Q: The target is a core-binding (CB) domain-containing protein from Thaumarchaeota archaeon RBG_16_49_8.

Target sequence: MEKSVSDFESVQKWKEHLAPRVSHMAVENYLWALGVFCNWAKKNPDELILEMVKSASSEDFKTSSSSRIMAYQLQDRSTTKRSKALIVKALASFYENNRVTIGD

Starting nanobody, numbered sequentially: QVQLQESGGGLVQAGGSLRLSCAASGSTSGIFIMGWYRQAPGKLRELVAAITSGGTTEYADSVKGRFTISRDNAKNTVYLQMNSLKAEDTAVYYCNALLSTRGGYREYWGQGTQVTVSS

A model of the two together, with the target as the first chain:
């Protein structure tokens, strides 16, 4: 991945939500965690949101994003149990703050 | 409120090309994602292509390599270049825009433009 995750609009939106609510260090940990996931998934943060847009025709956003997170939990072998817990938490926060609903 | 207006639809022979345009007007500040969906008679509406304001794209598998989405942020306009058209591409094509809100996005839709591909 050639760009920092912070350079993506979906992440800028997420950071704006986080900054008044958590410490600077917590923001940095969340950004790191998203970066690890993006590297594993081989997708940038905006691509992750577009992936949810593509899949939304048959499932709601919460179900689709939860399935993505579960796949990571089951398939990743490269991170510690503690780091994986942080990454899962960060992903859930990232998706919730970029929630997309496509109407009927 | 955002209003979306599609144009460029019509009748075209198989193998031909069309270019769809969709102009957004109104309160367009904060539009993150624009895209195209299509619906054929008796079928569910499906995503065709989407593009972020930063230029990241996504395509339905059925159109990859044939369709190209592009965006002019200054004009708040999205385009769909459709090449190598097939009969199965016949549908009403709808423009969609996702406006950033707290915690998510709000969607807006155009009224649709008919594309008909004859053999």
């Amino acid at each position: 991945m050639e760009k920092s995750v912070s350079d993506f609009e979906s992440v800028q939106k997420w950071k704006e939500h986080l900054a008044p609510r958590v410490s600077h260090m917590a923001v940095e940990n969340y950004l790191w965690a998203l970066g690890v996931f993006c590297n594993w998934a081989k997708k940038n943060p905006d691509e992750l949101i577009l992936e949810m847009v593509k899949s939304a025709s048959s499932e709601d956003f919460k179900t689709s994003s939860s399935s993505r997170i579960m796949a990571y939990q089951l398939q990743d072998r490269s991170t510690t149990k503690r780091s994986k817990a942080l990454i899962v938490k960060a992903l859930a926060s990232f998706y919730e703050n970029n929630r997309v609903t496509i109407g009927d | 409120q955002v209003q979306l207006q599609e144009s460029g639809g019509g009748l075209v022979q198989a193998g031909g090309s069309l270019r769809l345009s969709c102009a957004a007007s109104g309160s367009t500040s904060g539009i993150f994602i624009m895209g195209w969906y299509r619906q054929a008679p008796g079928k569910l509406r499906e995503l065709v292509a989407a593009i972020t304001s930063g230029g990241t794209t996504e395509y339905a598998d059925s159109v990859k390599g044939r369709f190209t989405i592009s965006r002019d942020n200054a004009k708040n306009t999205v385009y769909l270049q459709m090449n190598s058209l097939k009969a199965e591409d016949t549908a009403v094509y709808y423009c969609n825009a996702l406006l950033s809100t707290r915690g998510g996005y709000r969607e807006y839709w155009g009224q649709g433009t008919q594309v008909t591909v004859s053999s």

A: All structures and outcomes here are computed predictions, with no experimental testing.

Q: What happens with S53A and E58D in the nanobody's CDR2?

A: The variant comes out behind in the prediction. Ala53 cannot make serine's hydrogen bond to target Glu9. The shorter Asp58 still salt-bridges to target Lys54, though neighbouring CDR2 contacts loosen.

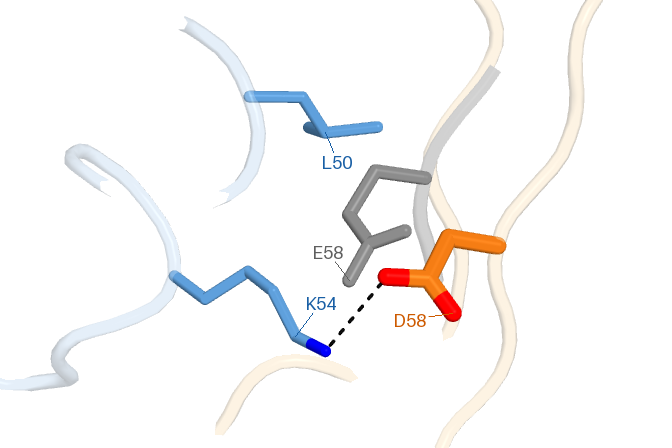
E58D beside target Leu50 and Lys54, with the old side chain gray, the new one orange and target residues blue. Throughout, dashed lines are the polar contacts of just the one model drawn; the discussion ignores those that don't recur across predictions.

Q: What about G103I and E107Q in CDR3?

A: They are predicted to be advantageous, and become the running best. Ile103, like the glycine, only grazes the target. Gln107 trades glutamate's contacts with target Ile102 and Gly103 for one with Val100. These contacts don't clearly explain the gain.

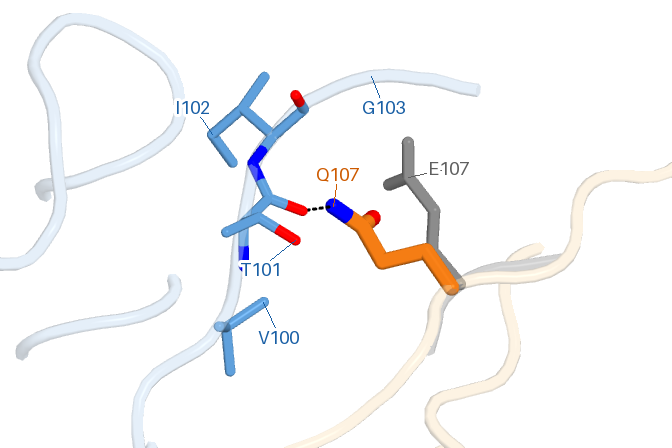
E107Q with target Val100, Thr101, Ile102 and Gly103.

Q: And F32G in CDR1 with S53Y?

A: This falls far behind in the prediction. Gly32 removes the ring that lay against target Glu9 and Asp46, while Tyr53 loses the hydrogen bond to Glu9. Both mutations probably weaken the hold on this acidic patch.

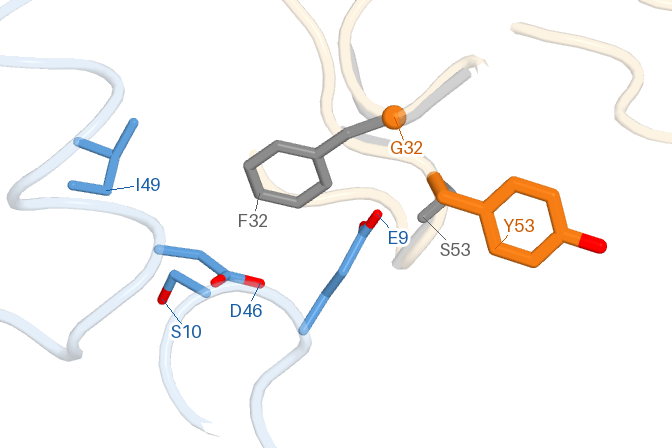
F32G and S53Y near target Glu9, Ser10, Asp46 and Ile49.

Q: How does F32W fare with T101P in CDR3?

A: The pair is predicted to be damaging. The pose shifts, and the bulkier Trp32 leaves target Glu9 for Ile49 while keeping Asp46. Pro101 meets target Glu9 and Ser10, but threonine's backbone hydrogen bond to target Lys13 is lost, possibly because proline constrains the loop.

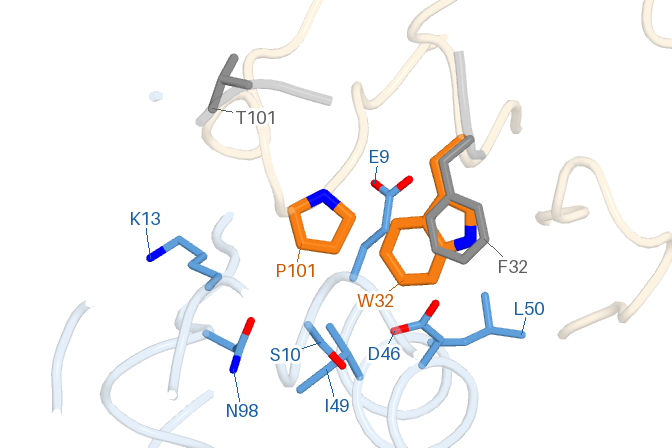
F32W and T101P near target Glu9, Lys13, Asp46 and Ile49, with the old binder overlaid on the new pose.

Q: What do S53R and T101R do?

A: They come out ahead in the prediction and join the running best. Arg53 replaces serine's hydrogen bond with a salt bridge to target Glu9, and Arg101 retains the backbone bond to target Lys13. The charge pairing is a plausible cause, though neither mutation appears alone.

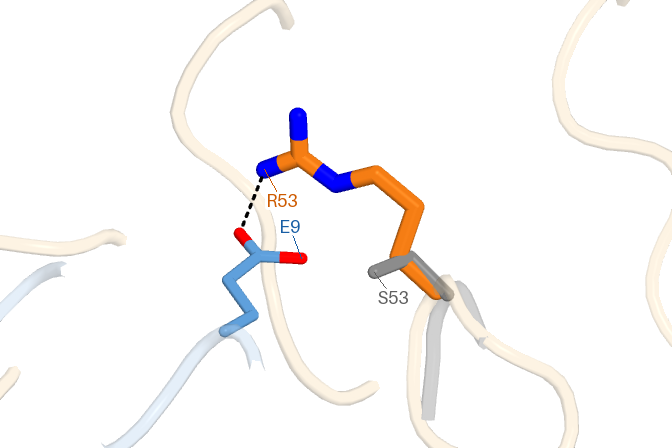
S53R with target Glu9.

Q: And Y59F in CDR2 with G104L in CDR3?

A: The prediction puts this behind the running best. Phe59 keeps the backbone bond to target Lys54. Leu104 gains contact with target Arg99 and Thr101 but loses glycine's backbone pairing with target Asn97, suggesting that the loop needs glycine's flexibility.

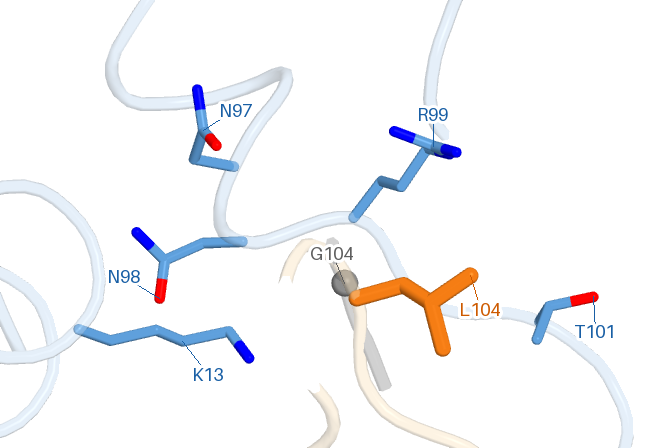
G104L among target Lys13, Asn97, Arg99 and Thr101.

Q: What about F32Y with A50M in CDR2?

A: They are predicted to be tolerated, leaving the running best unchanged. Tyr32 keeps the ring against target Glu9 and hydrogen-bonds to Asp46. Met50 reaches target Leu50, Val53 and Lys54, where alanine only brushed Leu50. Binder Ser100 loses its bond to target Lys13, perhaps offsetting these additions.

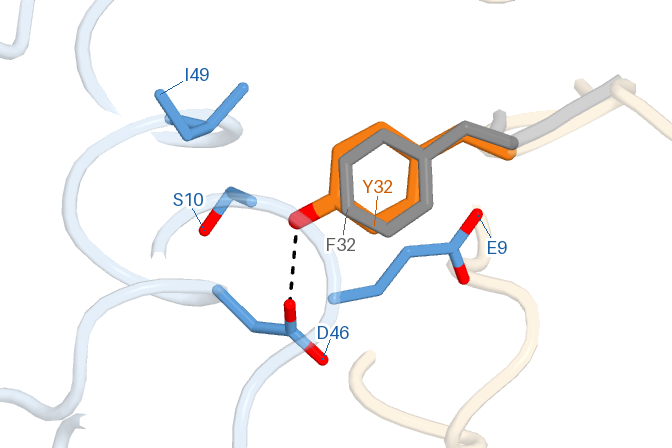
F32Y with target Glu9, Ser10, Asp46 and Ile49.

Q: How about F32E with T52K in CDR2?

A: Heavy damage is predicted. Lys52 keeps threonine's contact with target Leu50 and adds a salt bridge to Asp46. However, Glu32 replaces the ring with a negative charge beside target Glu9, a likely repulsion, and binder Arg53 loses its salt bridge there.

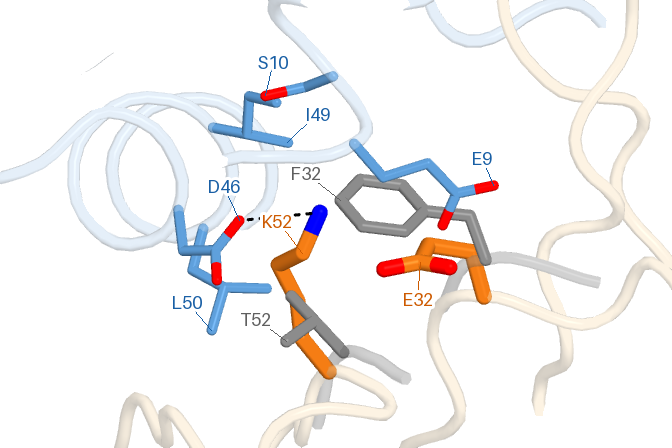
T52K and F32E near target Glu9, Asp46 and Leu50.

Q: And F32T with I33N, both in CDR1?

A: This variant comes out far behind in the prediction. Of the ring's target partners, Thr32 retains only Glu9, and polar Asn33 hardly reaches target Leu50, which isoleucine covered. The pose shifts, plausibly because both hydrophobic anchors are gone.

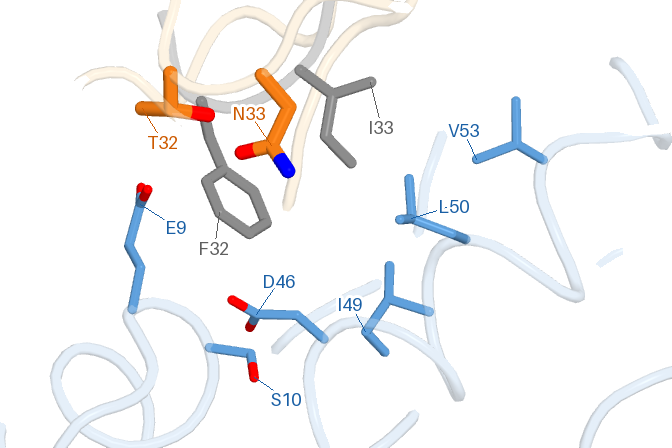
F32T and I33N near target Glu9, Asp46 and Leu50.

Q: What if F32Y is paired with E58D?

A: The prediction is about level, so neither is kept. Tyr32 again hydrogen-bonds to target Asp46. Asp58 keeps the salt bridge to target Lys54, but binder Tyr59 and Asp61 lose their links to that lysine.

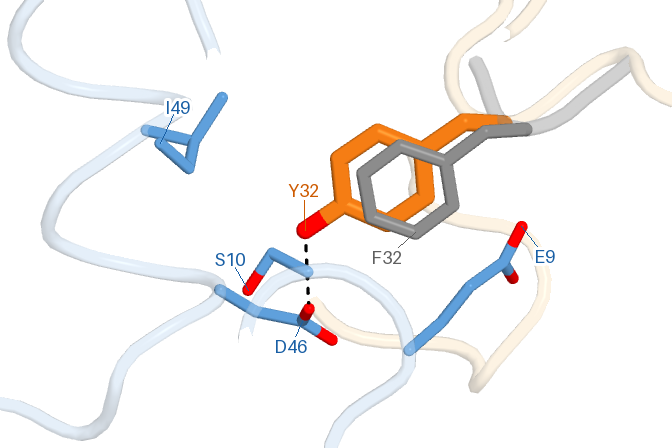
F32Y beside target Glu9, Ser10, Asp46 and Ile49.

Q: What do R102T and I103E do in CDR3?

A: They are predicted to be damaging. Thr102 removes a positive charge near target Arg21 but makes little contact, and Glu103 gives up isoleucine's packing against target His17. Binder Tyr105 also loses backbone pairing with the target. These losses may outweigh any relief of repulsion.

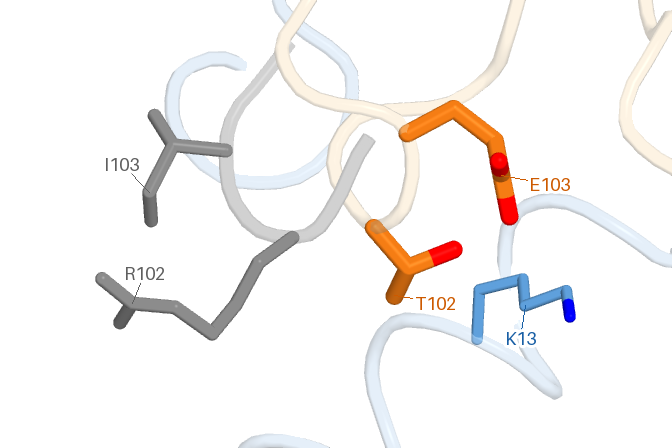
I103E and R102T near target Lys13, with the old binder overlaid on the new pose.

Q: And E58T with L99E in CDR3?

A: This pair comes out ahead in the prediction and enters the running best. Thr58 stays against target Leu50 but gives up the Lys54 salt bridge, while binder Thr52 gains a hydrogen bond to target Asp46. Neither leucine nor glutamate at binder position 99 touches the target steadily. Tyr105 in the binder loses backbone pairing here too, so the contacts leave the gain largely unexplained.

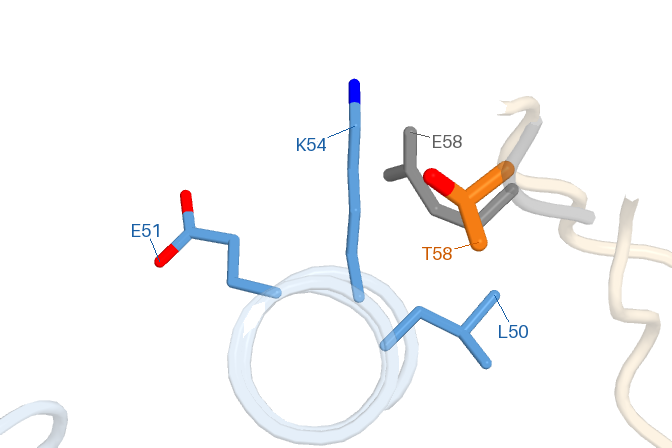
E58T with target Leu50, Glu51 and Lys54.

Q: How do R102Y and Y105H fare in CDR3?

A: In the prediction, they fall behind. Tyr102 lies against target His17 and Arg21, bonding to the latter, but loses arginine's hydrogen bonds to His17 and Asn97. The smaller His105 gains bonds to the target's Arg99 backbone but loses contact with Lys13 and the bond to Asn98. Either exchange could be responsible.

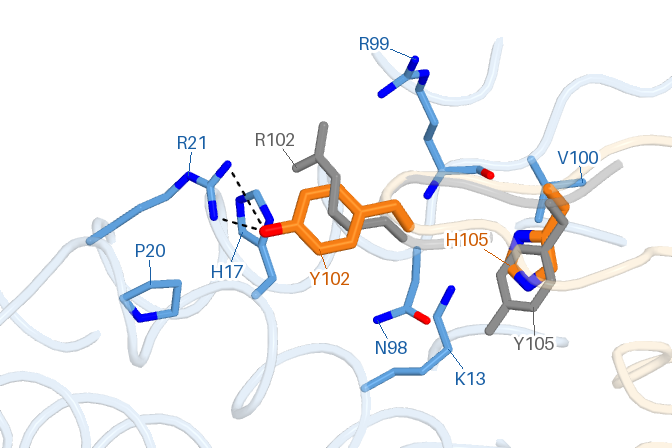
Y105H and R102Y near target Lys13, His17, Arg21 and Asn98.

Q: What about Y59T and I103R?

A: Both together are predicted to be tolerated, and the running best stands. Thr59 preserves the bond to target Lys54, which runs through the binder's backbone. Arg103 rests against target His17 as isoleucine did, perhaps using its long aliphatic stem.

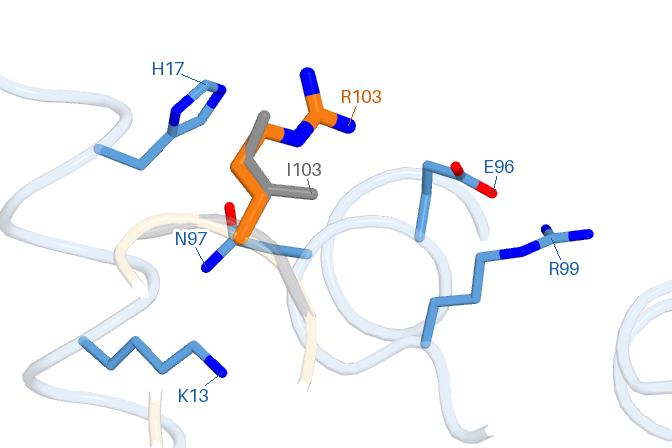
I103R near target Lys13, His17 and Asn97.

Q: And F32A with L98Y in CDR3?

A: The variant is predicted to be damaging. Ala32 loses the ring's contacts with target Ser10 and Asp46 and scarcely reaches Glu9. Tyr98 swaps leucine's contact with target Ile102 for Val53 and Val100, which apparently does not compensate.

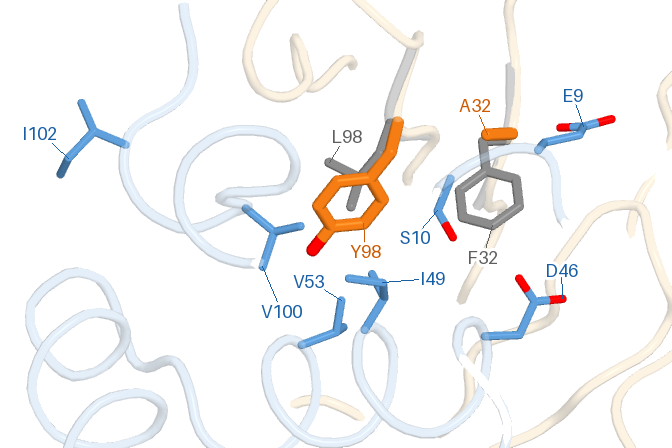
L98Y and F32A near target Glu9, Asp46, Val53, Val100 and Ile102.

Q: What happens with G54A and Y59Q in CDR2?

A: The prediction hardly changes, and neither is carried forward. Ala54, like glycine, only skims target Asp46. Gln59 keeps the backbone bond to target Lys54, again suggesting that this side chain matters little.

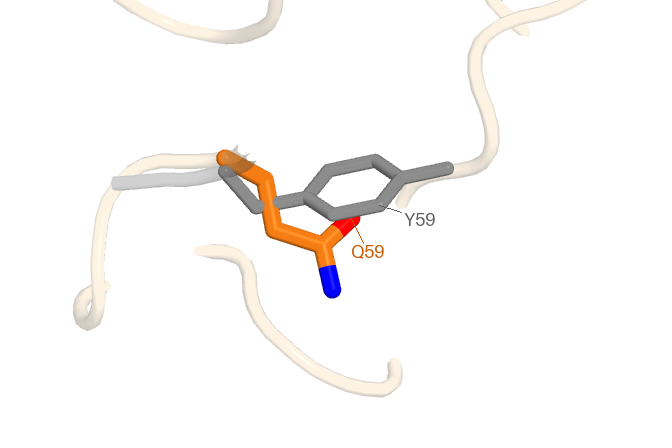
Y59Q, with no target residue close enough to be drawn.

Q: Which design is best overall?

A: The one carrying S53R, E58T, L99E, T101R, G103I and E107Q. It comes out far ahead of the start in the prediction, with a confidently modelled interface.

Its sequence: QVQLQESGGGLVQAGGSLRLSCAASGSTSGIFIMGWYRQAPGKLRELVAAITRGGTTTYADSVKGRFTISRDNAKNTVYLQMNSLKAEDTAVYYCNALESRRIGYRQYWGQGTQVTVSS

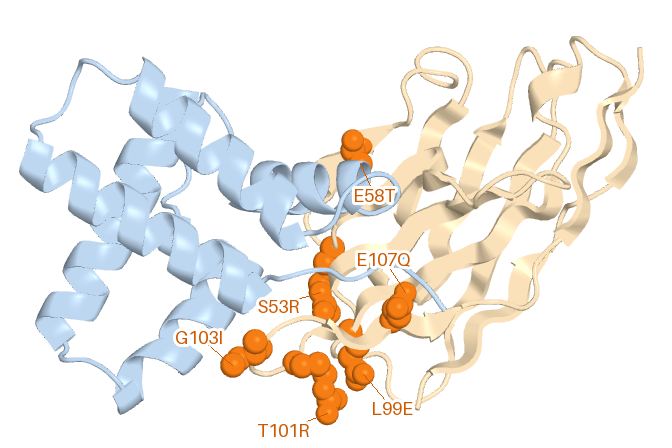
The final complex, with the target pale blue, the binder pale orange and side chains that differ from the start as orange spheres.

Q: What does this target want from a binder?

A: The mutations came in pairs, so single-position preferences are inferences. Against target Glu9, Ser10 and Asp46, the predictions favor phenylalanine or tyrosine at binder position 32, with Arg53 supplying a positive charge for Glu9. Target Leu50 is covered by binder Ile33, Thr52, Thr56 and Thr58. Position 58 need not be acidic, and position 59 accepts varied side chains because it bonds through its backbone.

In CDR3, the predictions favor preserving the backbone bonds from Arg101 and Gly104 to target Lys13. Binder Arg102 and an isoleucine or arginine at 103 engage target His17, while Tyr105 spans target Lys13, Asn98 and Val100. Binder Leu98, together with framework Tyr37 and Trp109, gives target Ile102 a hydrophobic surface.

The predictions disfavor variants with small or acidic residues or tryptophan at binder position 32, asparagine at 33, proline at 101, glutamate at 103 or leucine at 104. New contacts are not expected to help much when they come at the cost of these anchors.